Antibody Fv designs against a Phenylobacterium RelE/ParE family toxin

The starting design was a 228-residue antibody Fv that sat across a helix, a neighbouring loop and a strand of its target, a RelE/ParE family toxin from a type II toxin-antitoxin system of Phenylobacterium. All structures and effects described here were computed, and none was measured.

Target sequence: MSWEVRRTRRAEADLVDIWIYIAADSPAAAERVILKLEAAEGRLAEFPEMAPLREDLLPGVRAWAVGDYLIFYRVEPDAVEILRILHGARDLDDLIGG

Starting design: VH: EVQLQQSGAELVRAGSSVKMSCKASGYTFTDYFMNWVKQRPGQGLEWIGYIFPGSGDTKYNEKFKGKTTLTVDKSSSTAYMQLRSLTSEDSAVYFCARIGQKLGSEFMDYWGQGTTLTVSS VL: DIQMTQTTSSLSASLGDRVTISCRASQDTFDDLNWYQQKPDGTVSLLIYYTDKLQSGVPSRFSGSGSGTDYSLTISNLEQEDIATYFCQQDFSPPFTFGGGTKLEIK

Numbering runs sequentially along each chain and follows no antibody scheme. The light chain covered the target's helix, where light-chain Asp28 and Asp31 formed salt bridges with Arg32, and light-chain Asp32 with Lys36. Light-chain Phe30 lay against target Arg32, Leu35 and Lys36, and light-chain Phe92 against Lys36 and Ala39.

Further along the helix, heavy-chain Glu106 and Tyr50 engaged target Arg43, and heavy-chain Lys59 paired with Glu46. Aromatic residues of CDR-H1 and CDR-H2 gathered around the target's loop residues Phe47 and Met50. CDR-H3 ran beside the strand, hydrogen bonding to the backbone of target Ala65 and Gly67. This was the first working design, and each mutant was compared with the working design from which it was made.

The first mutant carried heavy-chain p.Asp57Tyr/p.Gly104Leu. Asp57 in CDR-H2 had rested against target Phe47, and Gly104 in CDR-H3 had shared a backbone hydrogen bond with target Ala65. Under these changes, the predicted affinity moved downward. The mutant could not be placed reliably on the target. Leucine may have crowded the close approach to the strand, but the two changes could not be separated.

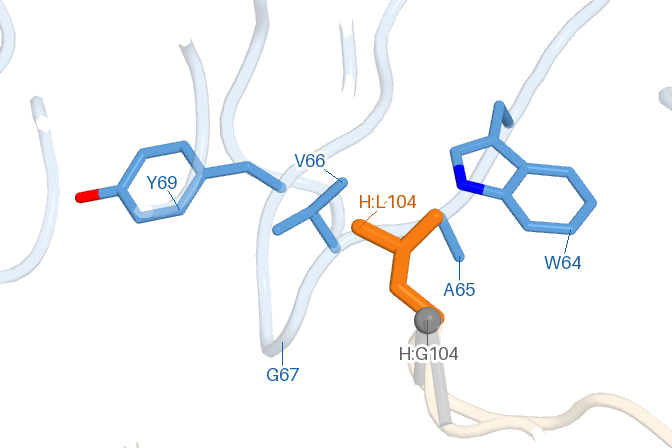
Heavy-chain p.Gly104Leu is laid onto the earlier design's pose near target Trp64, Ala65, Val66 and Gly67, with the old residue gray, the new one orange and the target's residues blue. In every panel, a dashed line is a polar contact in that particular model; a bond that most other predictions lack is treated as absent in the text.

Heavy-chain p.Gln101Asn/p.Leu103Arg altered CDR-H3, where Gln101 had leaned on target Trp64 and the backbone of Leu103 had bonded to that of target Gly67. The prediction: a worse binder. No dependable pose emerged. The shorter asparagine might have fallen short of Trp64, although this mutant alone could not show which change was responsible.

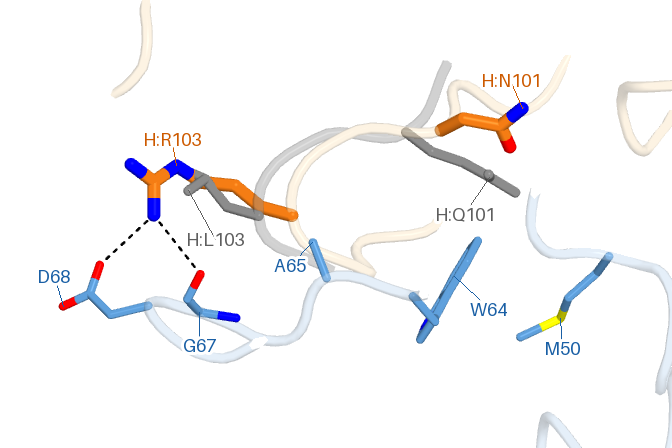
Heavy-chain p.Gln101Asn/p.Leu103Arg is shown with target Met50, Trp64, Ala65, Gly67 and Asp68.

Heavy-chain p.Tyr50Asp/p.Glu106Tyr replaced partners of target Arg43. Tyr50 in CDR-H2 had hydrogen bonded to it while touching target Phe47, and Glu106 in CDR-H3 had formed a salt bridge with it. For this binder, the pair was predicted to hinder binding. Its position on the target was uncertain. Plausibly, a short acid at a different position could not replace the glutamate and the lost ring.

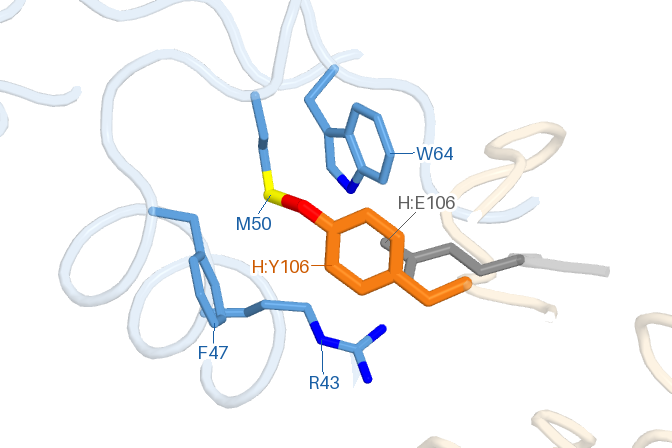
Heavy-chain p.Glu106Tyr is shown with target Arg43, Phe47, Met50 and Trp64.

Heavy-chain p.Leu103Arg was then made alone, at the residue whose backbone had bonded to target Gly67. This mutant was predicted to be roughly affinity-preserving and was not carried forward. Arginine kept the backbone bond and added a salt bridge to target Asp68, perhaps worth little because water competes for surface charges. By inference, p.Gln101Asn had caused the earlier decline, alone or in combination with the arginine.

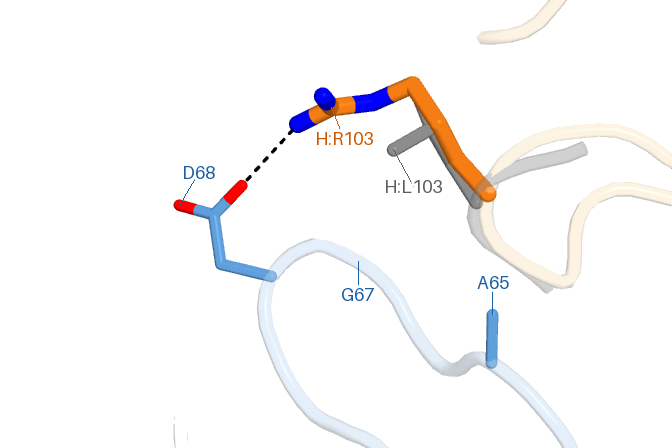
Heavy-chain p.Leu103Arg is shown with target Ala65, Gly67 and Asp68.

Heavy-chain p.Leu103Asn put a small polar residue at the same site beside target Gly67. Under this change, the computed affinity hardly moved, and leucine stayed. Asparagine only grazed target Ala65 and Gly67, without the backbone bond. The position therefore seemed tolerant of quite different side chains.

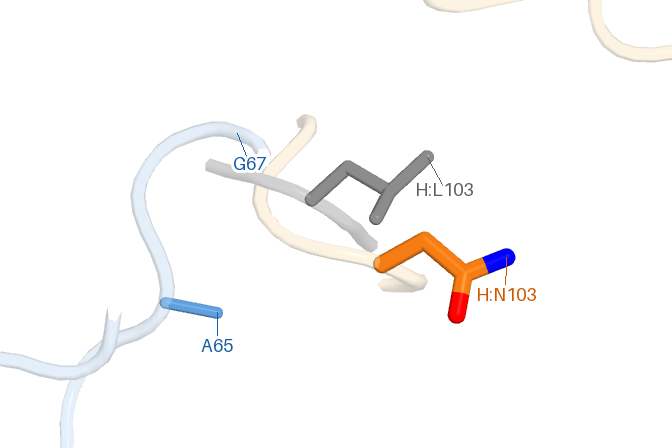
Heavy-chain p.Leu103Asn is shown with target Ala65 and Gly67.

The next mutant was heavy-chain p.Phe33Trp/light-chain p.Pro94Trp. Phe33 in CDR-H1 had lain against target Phe47 and Met50, while Pro94 in CDR-L3 had made no lasting contact. The modelled result: a far better binder, which became the working design. Heavy-chain Trp33 touched Phe47, and light-chain Trp94 spread over target Arg43, Glu46 and Phe47.

Some packing was lost, since heavy-chain positions 33 and 52 no longer rested on target Met50, nor heavy-chain Tyr50 on Phe47. Heavy-chain Lys59 kept its salt bridge to Glu46 but ceased to pack against it. The broad indole rings probably more than compensated by burying the surface around Phe47, though neither change could be credited alone.

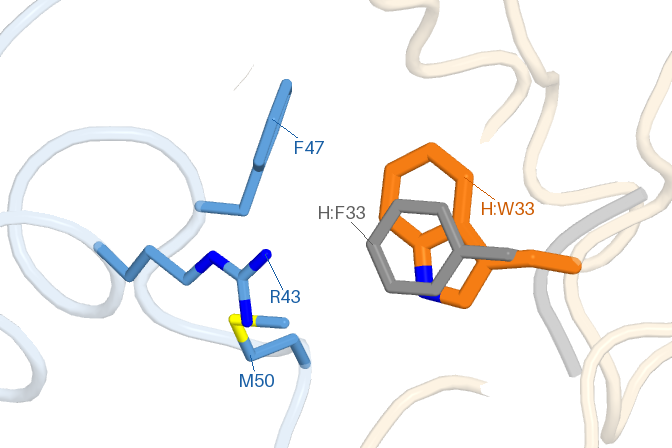
Heavy-chain p.Phe33Trp is shown with target Arg43, Phe47 and Met50.

With both tryptophans in place, heavy-chain p.Gly54Glu changed a CDR-H2 glycine that had no persistent contact with the target. For this binder, the change was computed to be about binding-neutral, and it was not kept. Glutamate found no partner either and presumably faced solvent.

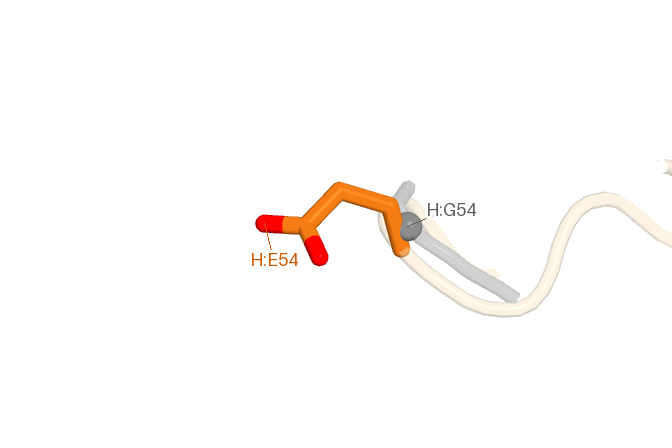
Heavy-chain p.Gly54Glu is shown with no target residue near enough to be drawn.

Light-chain p.Phe96Glu replaced a CDR-L3 ring that had only brushed target Arg43. The mutant was predicted to be strongly affinity-lowering. Glutamate made no stable contact, despite the nearby arginine, and the contacts did not explain so large a drop. This part of CDR-L3 often packs between the two variable domains, so a charge there may have unsettled the binding loops.

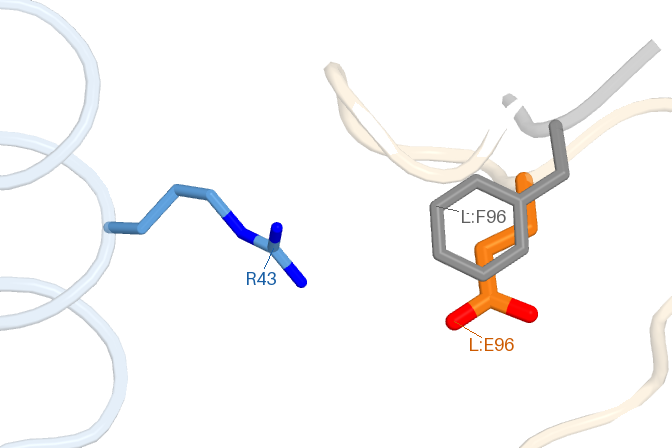
Light-chain p.Phe96Glu is shown with target Arg43.

Heavy-chain p.Leu103Arg/p.Gly104Ser returned to CDR-H3. In the working design, Leu103 both touched and hydrogen bonded to target Gly67, and Gly104 bonded to target Ala65. Under these changes, the predicted affinity moved sharply downward. The backbone bonds disappeared, and the new residues merely skimmed target Trp64 and Ala65. Elsewhere, heavy-chain Trp33 reached target Met50, and heavy-chain Asp57 came near the like charge of target Glu49. Since arginine had been tolerated in the starting design, serine was the likelier cause, perhaps because the loop needed glycine's small size or backbone freedom.

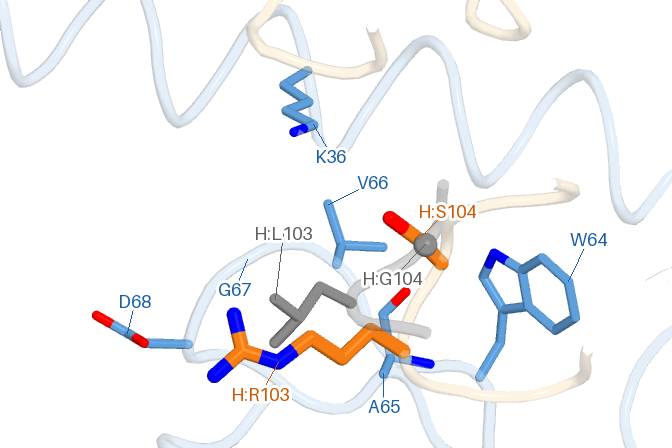
Heavy-chain p.Leu103Arg/p.Gly104Ser is shown with target Lys36 and the stretch from Trp64 to Asp68.

In heavy-chain p.Gly54Glu/light-chain p.Phe92Tyr, the glycine had lacked a regular partner, and Phe92 in CDR-L3 had sat on target Ala39. The computed outcome: a worse binder. Glu54 again stayed free, while Tyr92 remained on Ala39 and made a backbone hydrogen bond to target Arg43. The glutamate had been neutral alone, which pointed to the tyrosine. The contacts did not account for the loss, though a hydroxyl can be costly to bury.

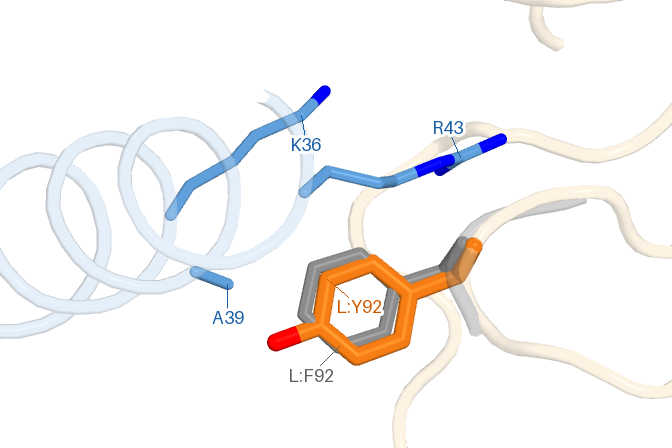
Light-chain p.Phe92Tyr is shown with target Lys36, Ala39 and Arg43.

Light-chain p.Asp28Trp exchanged a CDR-L1 acid that had formed a salt bridge with target Arg32. For this binder, the change was expected to hinder binding severely. The Fv took a different pose, with Trp28 against target Leu58, outside the original site. This suggested that the charge pair had helped to position the light chain, or that the original pose had no room for an indole.

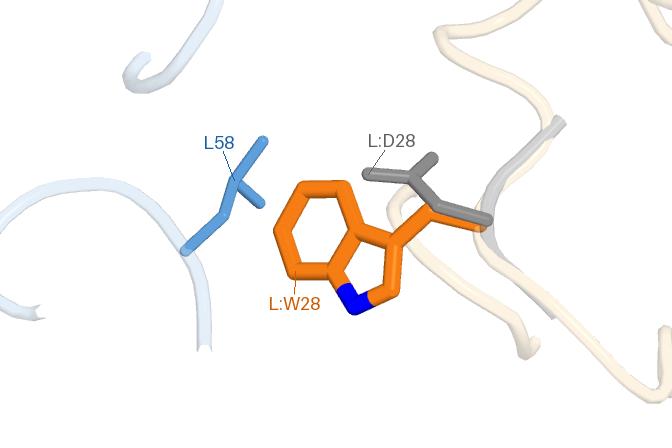
Light-chain p.Asp28Trp is shown with target Leu58, the old binder being laid onto the new pose.

Heavy-chain p.Gly104Ser/light-chain p.Phe92Tyr changed the glycine bonded to target Ala65 and the ring resting on target Ala39. This mutant was modelled as strongly affinity-lowering. It gave no trustworthy pose from which to read contacts. Both changes had already come under suspicion, and the result fitted those readings without isolating either.

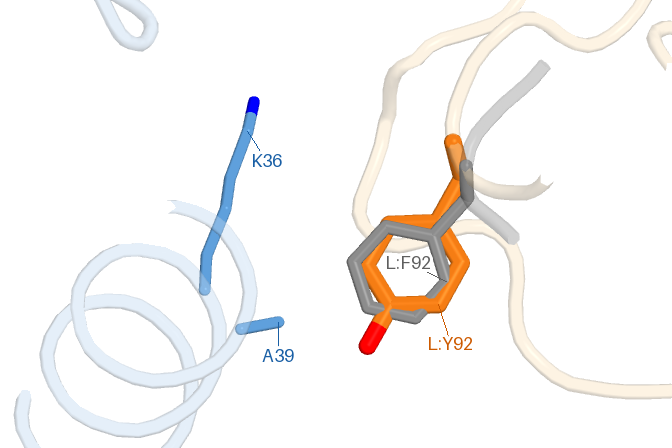
Light-chain p.Phe92Tyr is shown with target Lys36 and Ala39.

Light-chain p.Trp94Asn replaced the tryptophan that had covered target Arg43, Glu46 and Phe47. Under this change, the computed affinity moved steeply downward. The Fv could no longer be positioned with confidence, probably because a small amide could not cover the same surface. This supported a major role for Trp94, while leaving the contribution of heavy-chain Trp33 unknown.

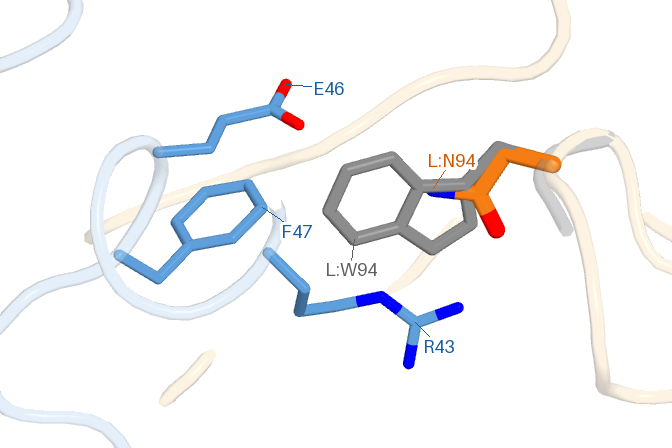
Light-chain p.Trp94Asn is shown with target Arg43, Glu46 and Phe47.

Heavy-chain p.Lys59Met changed a CDR-H2 lysine that had paired with target Glu46 and lain along Phe47. The prediction: a worse binder. Methionine kept the Phe47 contact but could form no salt bridge. Heavy-chain Trp33 and light-chain Trp94 gained contact with target Met50, while heavy-chain Asp57 approached the like-charged target Glu49 and heavy-chain Gly104 lost its bond to Ala65. The lysine's charge thus appeared to help hold the wider interface in register.

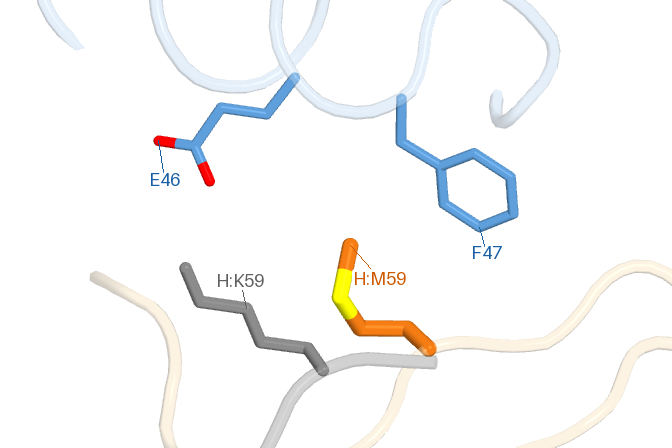
Heavy-chain p.Lys59Met is shown with target Glu46 and Phe47.

Heavy-chain p.Ser55Asn altered a CDR-H2 serine that had made no sustained contact with the target. For this binder, the change was predicted to help binding, and the mutant became the working design. Asn55 formed a hydrogen bond with target Glu49. Its longer side chain probably reached a carboxylate that serine could not, without adding negative charge beside it.

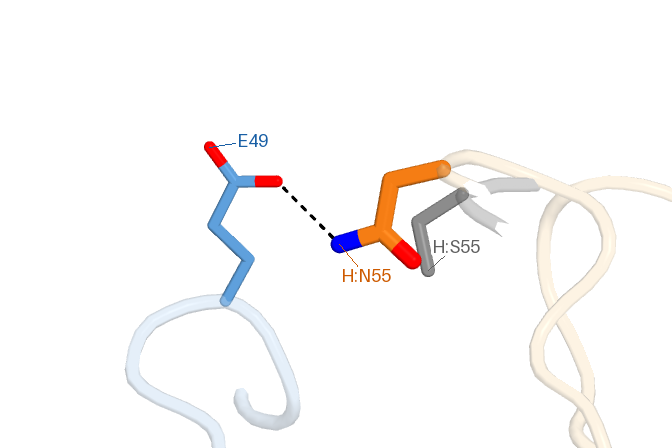
Heavy-chain p.Ser55Asn is shown with target Glu49.

Heavy-chain p.Asp57Gly/p.Gly104Ser changed the aspartate lying against target Phe47 and the glycine bonded to target Ala65. The mutant was computed to be strongly affinity-lowering. Gly57 scarcely reached Phe47, and Ser104 made only glancing contact with target Trp64 and Ala65. The backbone bond of heavy-chain Leu103 shifted from target Gly67 to Ala65, while heavy-chain Gln101 left Trp64 and heavy-chain Asn55 lost Glu49. New contacts from heavy-chain Phe52 to target Pro52 and from heavy-chain Ser105 to target Arg43 evidently did not compensate. CDR-H3 seemed to have slipped along the strand, consistent with a need for glycine at position 104, although the loss of Asp57 may have contributed.

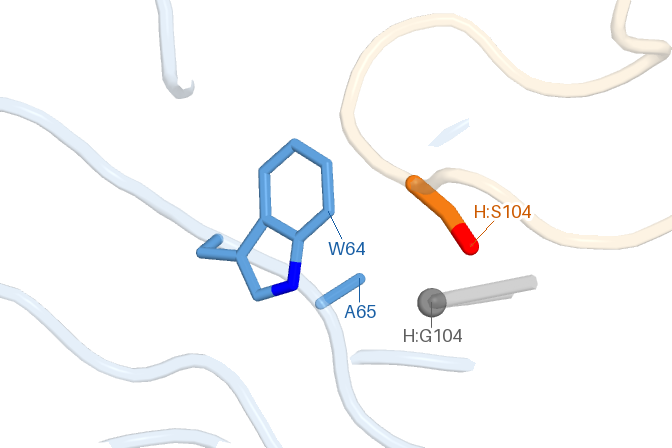
Heavy-chain p.Gly104Ser is shown with target Trp64 and Ala65.

The best design overall carried heavy-chain p.Phe33Trp/p.Ser55Asn and light-chain p.Pro94Trp. It was predicted to bind far better than the starting design, and its interface was modelled with moderate confidence.

Final design: VH: EVQLQQSGAELVRAGSSVKMSCKASGYTFTDYWMNWVKQRPGQGLEWIGYIFPGNGDTKYNEKFKGKTTLTVDKSSSTAYMQLRSLTSEDSAVYFCARIGQKLGSEFMDYWGQGTTLTVSS VL: DIQMTQTTSSLSASLGDRVTISCRASQDTFDDLNWYQQKPDGTVSLLIYYTDKLQSGVPSRFSGSGSGTDYSLTISNLEQEDIATYFCQQDFSWPFTFGGGTKLEIK

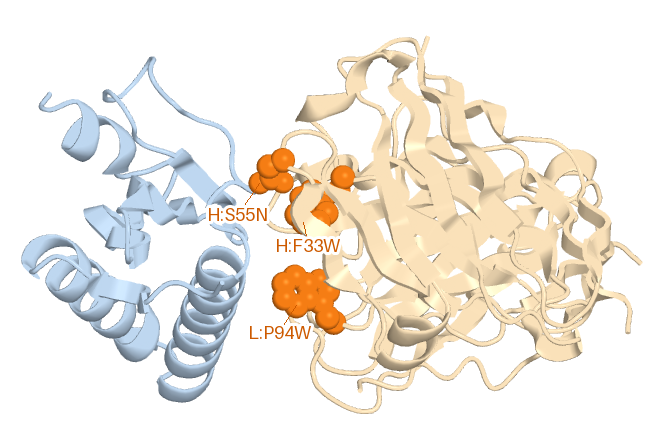
The whole final complex is shown with the target pale blue, the binder pale orange and the side chains that differ from the start as orange spheres.

Taken together, the predictions favored large aromatic side chains around target Phe47, with tryptophan at light-chain 94 also covering Arg43 and Glu46, accompanied by tryptophan at heavy-chain 33. At the edge of that patch they favored a neutral hydrogen-bonding residue, heavy-chain Asn55, facing target Glu49. Along the helix they favored complementary charges, namely light-chain Asp28 for target Arg32 and heavy-chain Lys59 for Glu46. Light-chain Asp31 and Asp32 and heavy-chain Glu106 followed the same pattern toward target Arg32, Lys36 and Arg43, though none was changed alone.

Beside the strand, the predictions favored a close backbone approach through heavy-chain Gly104, with heavy-chain Gln101 on target Trp64. Every mutant that replaced this glycine fared worse, although each also carried another change. Heavy-chain positions 54 and 103 tolerated the single changes tried but gained nothing from them. The predictions favored keeping phenylalanine at light-chain 96 and probably at 92, and argued against an acid at light-chain 96, a small polar residue at light-chain 94, and trading the helix's salt-bridge partners for hydrophobic side chains.